Mutations in a minibinder directed at an Xcc1710-like domain

The target was an Xcc1710-like domain-containing protein from Coxiellaceae.

Target sequence: MLLTENIGVGNYRIQSYDSKSVLINETLYTSSVVVFPSVLIENWGPKSLEDIKIRHFRSIFSLNPETIILGTGRKFSFLDPEKLELLLQQKIGIECMDTGAACRTYSALNSQGRRVAAALII

Starting minibinder sequence: ERERLSEEQYKELYRLLYRLAKQFPDYDYSYASRKLFRAKSPEEFLKEAFGDDPFSSFFEAALGMSPEEFIEKLKALR

In silico complex, binder last:
Amino acid sequence: MLLTENIGVGNYRIQSYDSKSVLINETLYTSSVVVFPSVLIENWGPKSLEDIKIRHFRSIFSLNPETIILGTGRKFSFLDPEKLELLLQQKIGIECMDTGAACRTYSALNSQGRRVAAALII
Amino acid sequence: ERERLSEEQYKELYRLLYRLAKQFPDYDYSYASRKLFRAKSPEEFLKEAFGDDPFSSFFEAALGMSPEEFIEKLKALR
């Protein structure tokens, strides 16, 4: 195995999702996670959209993603507009979608080399 | 010139969708939310998300103003 072929293998990829779990780099996660190409936050904390507080996004801001893809759970829901507005002040885009859609969007953008963070409510 | 929603226009349209979801929770707003994120103007968004005709009274009931009045209000935002 050549060293140059192994550069970039440390990329976190979402392999599958069902409503109870997400498979990331062959490990199954059953609680909410943040997935970024170089970082995985396994115990993100929120169990539902209503549990999200601004502090939950602070660790994601340090990753400086192009966009945060917020997976809102089994069904699409809007993040509270007041929380959305505070996040927009950080100049990082945020898009809400159900968690299944978020997994598919992360996989597509990640395969293109885009620096996106998937914050997944599970 | 670049055609994009201003941050203030985006916030107001997001608040619209949030209010609609509270009042009419049985609709699937995921399509409208995706269109909002990509919209170039308030007019484009409203047409794509709600069409020209079937939602005019629904829109007025939710906002208390006509679509035209709302668009003019959004155009005044920077």
């Amino acid at each position: 195995m050549l060293l140059t072929e192994n550069i970039g293998v440390g990329n976190y990829r979402i392999q599958s999702y069902d409503s109870k779990s997400v498979l990331i780099n062959e490990t199954l996660y059953t609680s909410s996670v943040v997935v970024f190409p170089s970082v995985l936050i396994e115990n993100w904390g929120p169990k539902s959209l209503e549990d999200i507080k601004i502090r939950h996004f602070r660790s994601i801001f340090s990753l400086n993603p192009e966009t945060i893809i917020l997976g809102t759970g089994r069904k699409f829901s809007f993040l509270d507009p007041e929380k959305l507005e505070l996040l927009l002040q950080q100049k990082i885009g945020i898009e809400c979608m159900d968690t299944g859609a978020a997994c598919r969007t992360y996989s597509a953008l990640n395969s293109q080399g885009r620096r996106v963070a998937a914050a997944l409510i599970i | 010139e670049r055609e994009r929603l201003s941050e203030e226009q985006y916030k107001e349209l997001y608040r619209l969708l949030y209010r609609l979801a509270k009042q009419f929770p049985d609709y699937d707003y995921s399509y409208a939310s995706r269109k909002l994120f990509r919209a170039k103007s308030p007019e484009e968004f409203l047409k794509e998300a709600f069409g020209d005709d079937p939602f005019s009274s629904f829109f007025e009931a939710a906002l208390g103003m006509s679509p035209e009045e709302f668009i003019e209000k959004l155009k005044a935002l920077r």

All structures were predicted, and each effect on binding was computed from the modelled interface rather than measured.

1. Mutating binder Lys11 to Glu and Ser30 to Asn greatly reduced predicted binding. In the starting design, Lys11 on helix 1 lay against target Glu85 and Leu88, and Ser30 on helix 2 met target Phe76. The variant could not be placed reliably. Repulsion between Glu11 and Glu85 is a plausible cause, although Asn30 may have contributed.

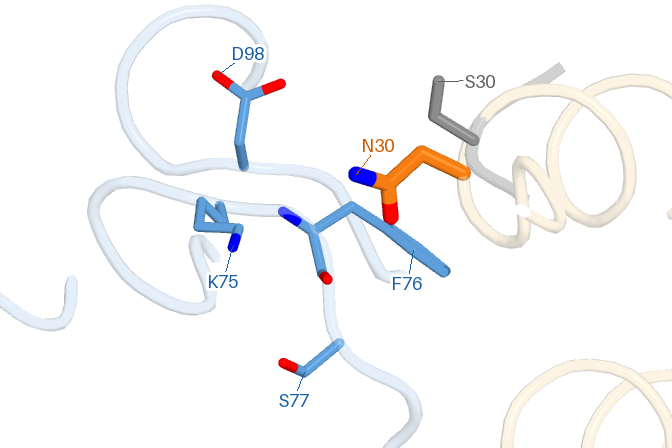
Ser30 to Asn, laid onto the earlier pose near target Phe76, with the old side chain gray, the new one orange and target residues blue. Dashes in these pictures mark polar contacts in a single prediction; only those that persist from model to model count as bonds in the text.

2. Tyr10 to Arg, Tyr29 to Val and Phe37 to Leu together caused a large predicted loss. The original rings had covered target Leu88, the Phe76 and Phe78 pair, and the strand residues Thr67, Ile94 and Glu95, respectively. No dependable binding arrangement emerged, perhaps because so much aromatic surface was removed at once.

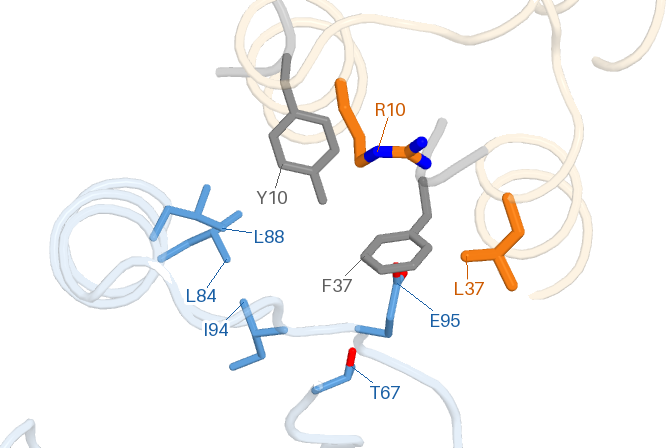
Phe37 to Leu and Tyr10 to Arg, with target Thr67, Leu88, Ile94 and Glu95.

3. With Lys11 to His, Tyr14 to Met and Phe37 to His, predicted binding was again sharply reduced. Tyr14, on helix 1, had rested against target Phe78, Pro81 and Leu84 while hydrogen bonding to the Leu79 backbone. Methionine has neither its ring nor its hydroxyl, but the uncertain model could not show which mutation mattered most.

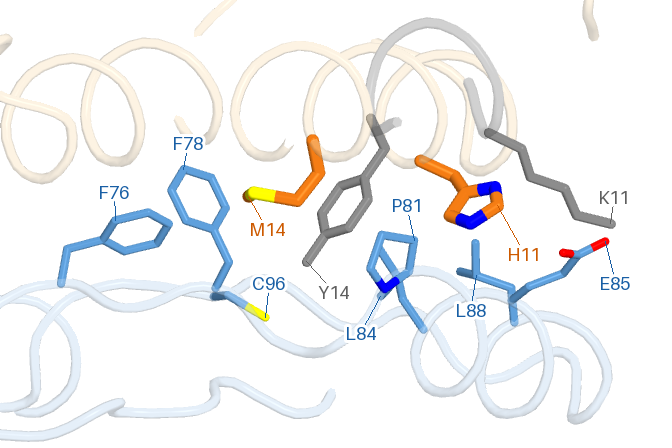
Tyr14 to Met and Lys11 to His, with target Phe78, Pro81, Leu84 and Glu85.

4. Tyr29 to Phe, Arg34 to Lys and Phe37 to Met left predicted binding essentially unchanged. Phe29 kept target Phe78 but lost Phe76, Lys34 gave up a marginal contact with target Glu95, and Met37 reached only Glu95. These conservative replacements were apparently tolerated despite the thinner contacts. The starting sequence remained the working design.

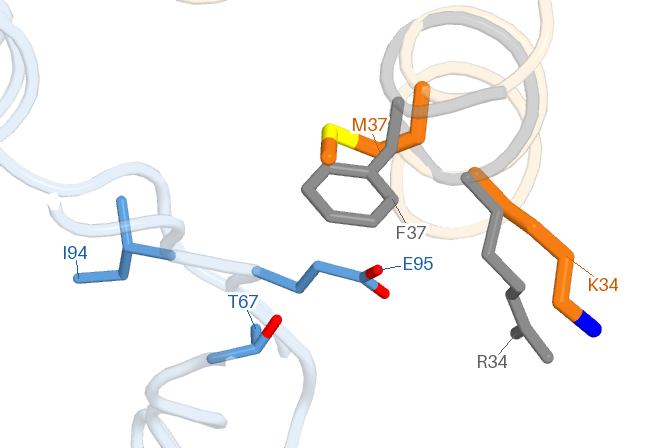
Phe37 to Met and Arg34 to Lys, with target Thr67, Ile94 and Glu95.

5. Predicted binding was reduced by Lys11 to Arg with Phe37 to Gln. Arg11 formed a salt bridge to target Glu85 but left Leu88, while binder Arg15 lost its own bridge to Glu85 and binder Glu7 lost Leu88. Gln37 retained only target Glu95. One ion pair thus seems to have replaced another at the expense of nonpolar contact.

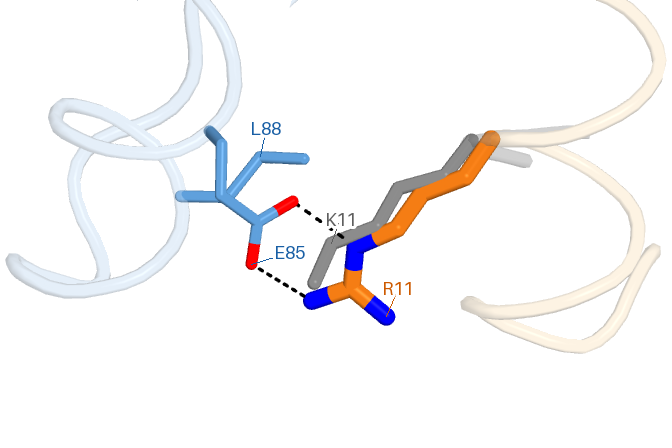
Lys11 to Arg, with target Glu85 and Leu88.

6. Lys11 to Ile, Phe24 to Tyr and Phe37 to Tyr gave a predicted gain and were carried forward. Ile11 kept target Glu85 and Leu88, presenting a nonpolar surface suited to the leucine. Tyr37 stayed against target Ile94 and Glu95 and hydrogen bonded to Thr67, while binder Tyr14 added contact with target Leu79. Loop position 24 had no persistent target contact. The individual contributions were not separated.

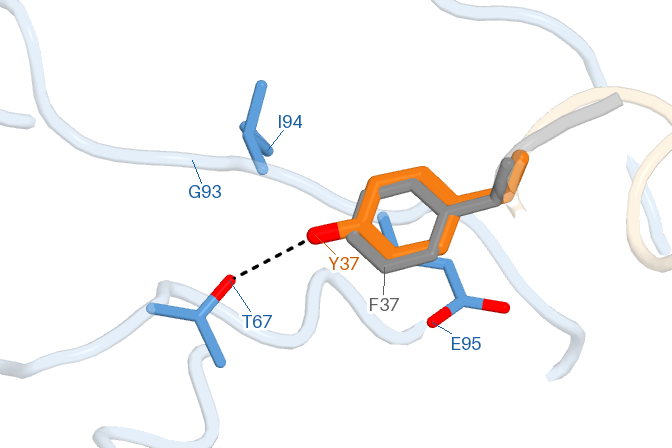
Phe37 to Tyr, with target Thr67, Gly93, Ile94 and Glu95.

7. A large predicted loss followed Leu17 to Met, Tyr18 to Arg and Tyr29 to Ile. All the original residues had touched target Phe78, with Tyr18 also covering Asp80 and Pro81. The variant's placement was uncertain, but the result suggests that the nonpolar enclosure of Phe78 was important.

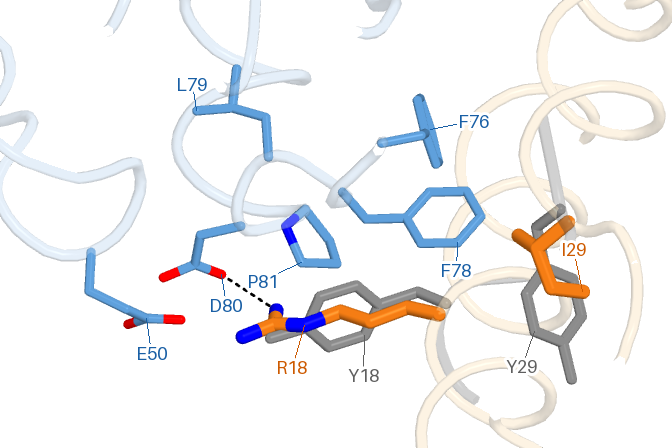
Tyr18 to Arg and Tyr29 to Ile, with target Phe76, Phe78, Asp80 and Pro81.

8. Tyr14 to Lys with Leu17 to Val also reduced predicted binding greatly, leaving no trustworthy complex. Lysine would bring a charge into the largely nonpolar site around target Phe78, Leu79, Pro81 and Leu84, and the shorter valine might no longer reach Phe78.

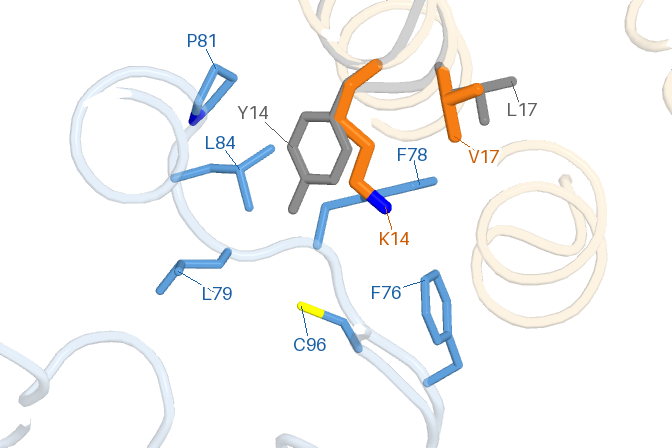
Tyr14 to Lys and Leu17 to Val, laid onto the earlier pose near target Phe78, Leu79 and Leu84.

9. Combining Glu7 to Asp, Tyr14 to Met and Ala21 to Glu reduced predicted binding. Met14 kept target Phe78 and Leu84 but lost Pro81 and Leu79, including the backbone hydrogen bond. The shorter Asp7 only grazed target Leu88. A new hydrogen bond from Glu21 to target Ser77, and contact between binder Tyr10 and target Leu84, apparently did not compensate.

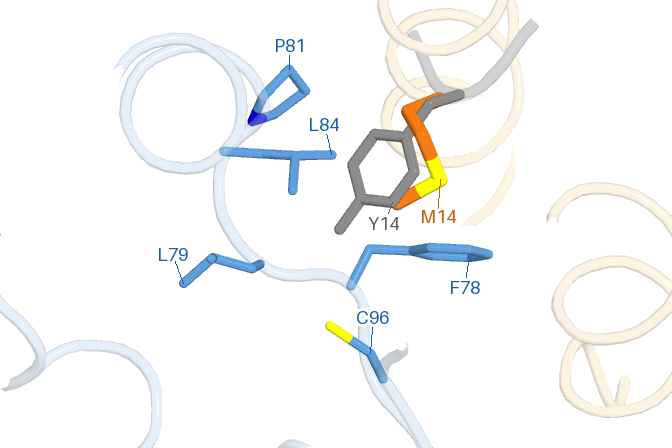
Tyr14 to Met, with target Phe78, Leu79, Pro81 and Leu84.

10. Tyr14 to Arg and Arg34 to Asn produced a large predicted loss, and the binder's position became uncertain. Because Arg34 had only brushed target Glu95, replacing the extensively engaged Tyr14 with a charged side chain was the likelier cause.

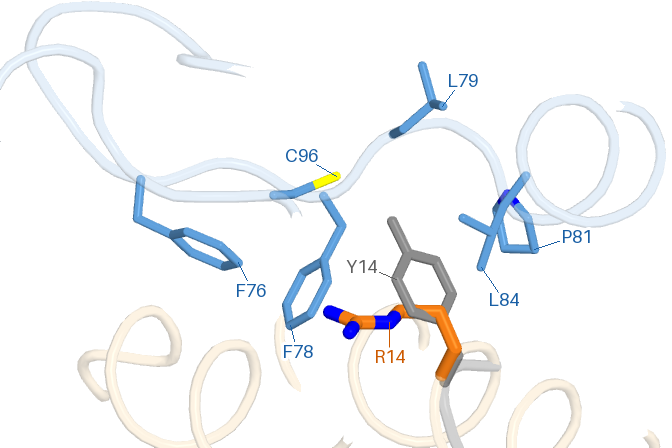
Tyr14 to Arg, laid onto the earlier pose near target Phe78, Leu79, Pro81 and Leu84.

11. For Ile11 to Gln, Tyr14 to Lys and Arg15 to Phe, predicted binding was strongly reduced. No reliable complex was obtained. Besides removing the Tyr14 ring, the mutations made position 11 polar beside target Leu88 and eliminated the charge with which Arg15 had paired with target Glu85.

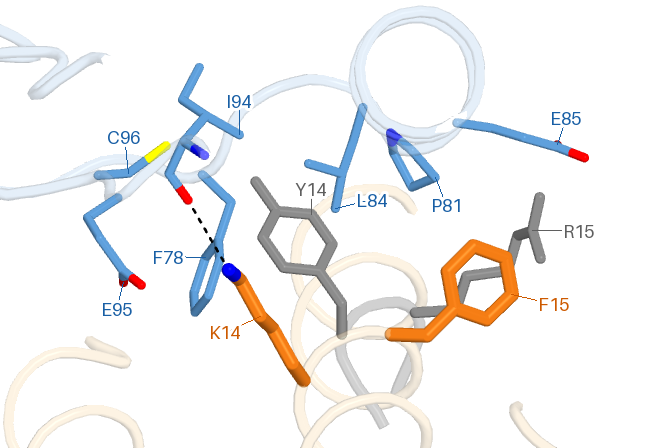
Tyr14 to Lys and Arg15 to Phe, with target Phe78, Pro81, Leu84 and Glu85.

12. Glu8 to Lys, Ala49 to Val and Gly51 to Ala improved predicted binding, and this variant became the working design. None of these positions held a lasting target contact before or after, so the contacts do not explain the gain. Alanine favors helices more than glycine does and may have steadied helix 3.

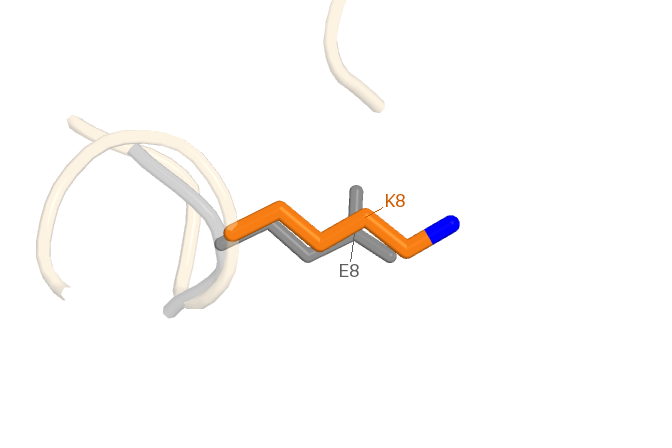
Glu8 to Lys, with no target residue close enough to be drawn.

13. Tyr10 to Glu, Tyr14 to His and Leu17 to Ile resulted in a large predicted loss, without a credible binding arrangement. The original side chains had covered target Leu88 and the site around Phe78. Histidine is aromatic, but probably too short and polar to reproduce the contacts of Tyr14, although the other mutations may share responsibility.

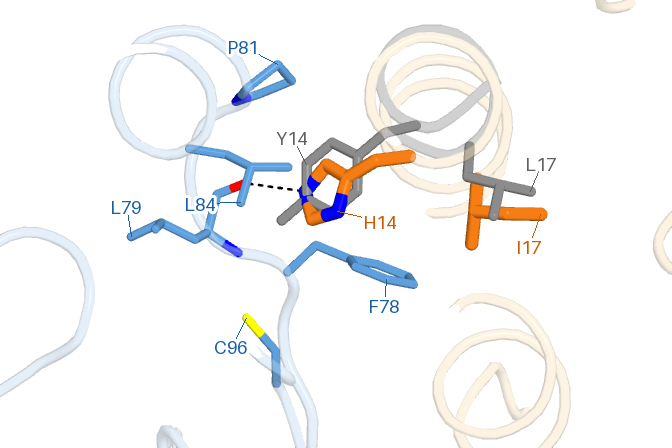
Tyr14 to His and Leu17 to Ile, with target Phe78, Leu79, Pro81 and Leu84.

14. Predicted binding was greatly reduced by Ile11 to Leu, Tyr29 to Val and Arg34 to Ile. Yet Leu11 added target Leu84, Val29 still met target Phe76 and Phe78, and binder Tyr37 gained a hydrogen bond to the target Cys96 backbone. Position 34 no longer grazed target Glu95, and binder Arg38 lost its salt bridge to that residue. That loss and the smaller side chain at 29 may have mattered, but the contacts account poorly for the size of the effect.

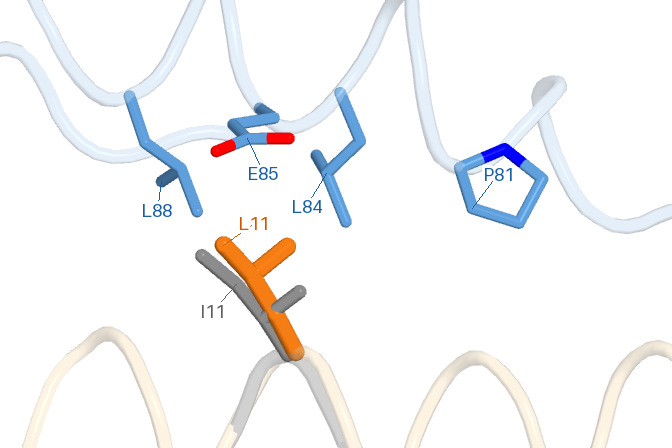
Ile11 to Leu, with target Pro81, Leu84, Glu85 and Leu88.

15. Glu7 to Arg, Gln23 to Lys and Ser33 to His gave a predicted loss. His33, on helix 2, kept target Phe76 and Phe78 and added a hydrogen bond to the Cys96 backbone. Arg7, however, only skimmed target Leu88 and Gln89, and position 23 stayed off the interface. Weaker contact at position 7 or the bulk of histidine could have offset the new bond.

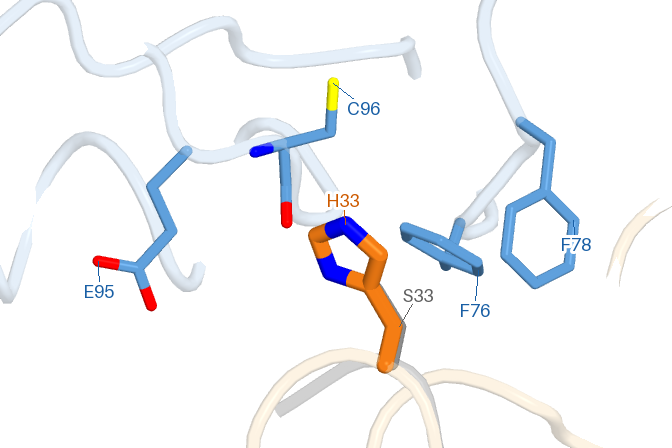
Ser33 to His, with target Phe76, Phe78, Glu95 and Cys96.

16. Glu3 to Ile with Phe50 to Lys improved predicted binding, and both were retained. Neither position, in the N-terminal loop and helix 3 respectively, touched the target consistently. Elsewhere, the binder's Glu1 backbone gained a hydrogen bond to target Thr67 and Ile11 reached target Leu84, while Ser33 lost target Phe78. The benefit was therefore probably indirect.

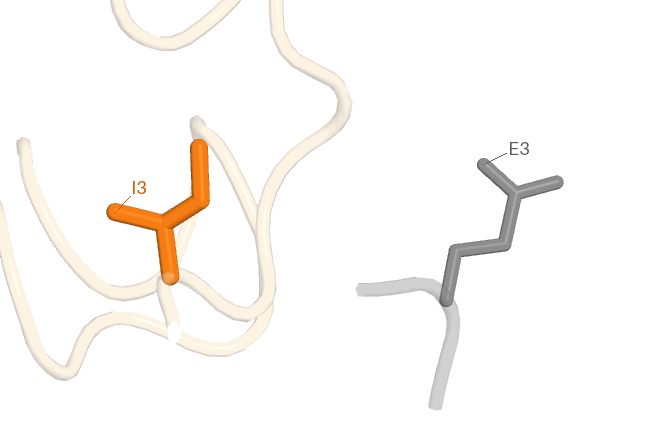
Glu3 to Ile, with the old binder laid onto the new pose and no target residue near enough to draw.

17. Ser33 to Asn and Ile71 to Leu brought a predicted gain and entered the working design. Where serine had met only target Phe76, Asn33 also reached Phe78 and hydrogen bonded to the Cys96 backbone, and binder Tyr10 gained target Leu84. Position 71, on helix 5, stayed clear of the target, making the compact amide at 33 the likelier contributor.

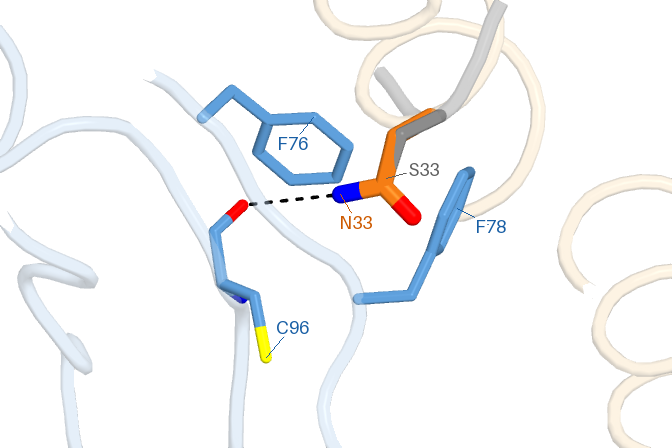
Ser33 to Asn, with target Phe76, Phe78 and Cys96.

18. Glu7 to Leu with Tyr37 to Arg reduced predicted binding. Leu7 touched target Leu88 and Gln89 but could not keep the salt bridge that Glu7 now made with target Lys91. Arg37 exchanged ring contact with target Ile94 for a hydrogen bond to its backbone. Binder Glu1 and Arg2 also lost their hydrogen bonds to the target, and Tyr10 left target Leu84, suggesting a wider loosening.

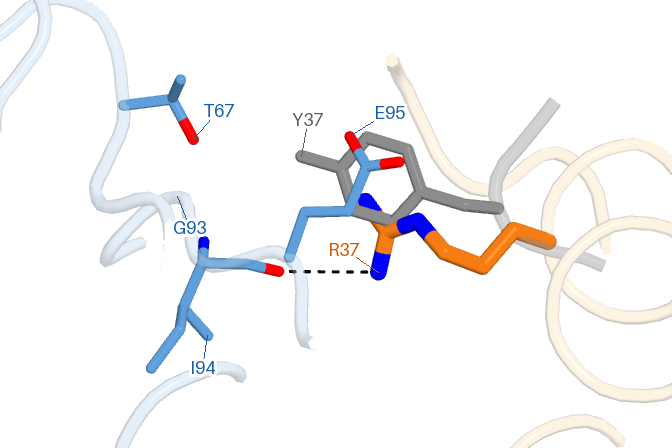
Tyr37 to Arg, with target Thr67, Gly93, Ile94 and Glu95.

19. After Phe58 to Met and Pro67 to Leu, predicted binding was about the same. These binder positions, on helices 4 and 5, lay outside the interface. Binder Arg2 lost its hydrogen bond to the target Lys91 backbone and Glu7 lost target Leu88, with little apparent cost. The mutations were not adopted.

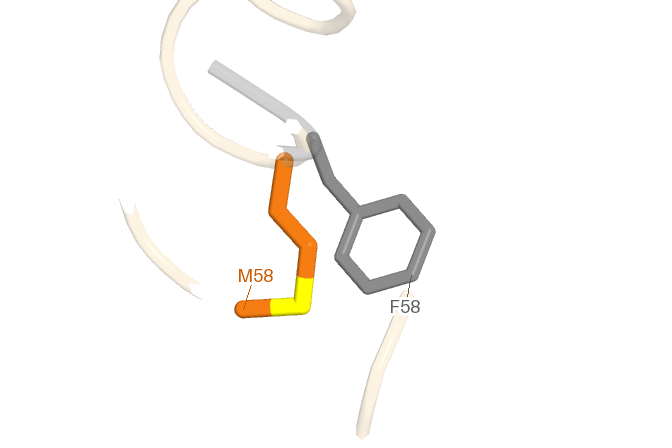
Phe58 to Met, with no target residue close enough to be drawn.

Variant 17 was the best design overall, with a confidently modelled interface and predicted binding greatly improved over the start. It carried the mutations of variants 6, 12, 16 and 17.

Final minibinder sequence: ERIRLSEKQYIELYRLLYRLAKQYPDYDYSYANRKLYRAKSPEEFLKEVKADDPFSSFFEAALGMSPEEFLEKLKALR

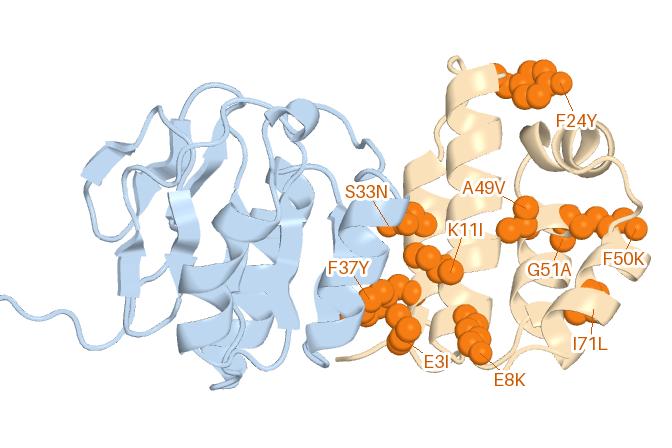
The final complex, with the target pale blue, the binder pale orange and side chains that differ from the start as orange spheres.

The predictions favor a binder that covers the target's nonpolar surface at Phe76, Phe78, Pro81, Leu84 and Leu88, chiefly with aromatic side chains. Binder Tyr14 appears central, combining ring contact with a hydrogen bond to the target Leu79 backbone. Every variant that replaced it lost predicted binding, although each carried other mutations. Binder Leu17, Tyr18, Ala21 and an aromatic residue at 29 surround target Phe78, while Tyr10 and Ile11 cover the target helix around Leu84. Tyrosine at 37 suits target Ile94 and Glu95, and asparagine at 33 reaches the target Cys96 backbone. At the margins, the models favor complementary charges, pairing binder Glu7, Arg15 and Arg38 with target Lys91, Glu85 and Glu95, respectively.

The predictions disfavor charged residues at binder positions 10, 14 and 18, an acid at 11, valine or isoleucine at 29, and glutamine, histidine or arginine at 37, with the caution that none was tested alone. An added hydrogen bond or salt bridge did not ensure a predicted gain, particularly when existing nonpolar contact was given up.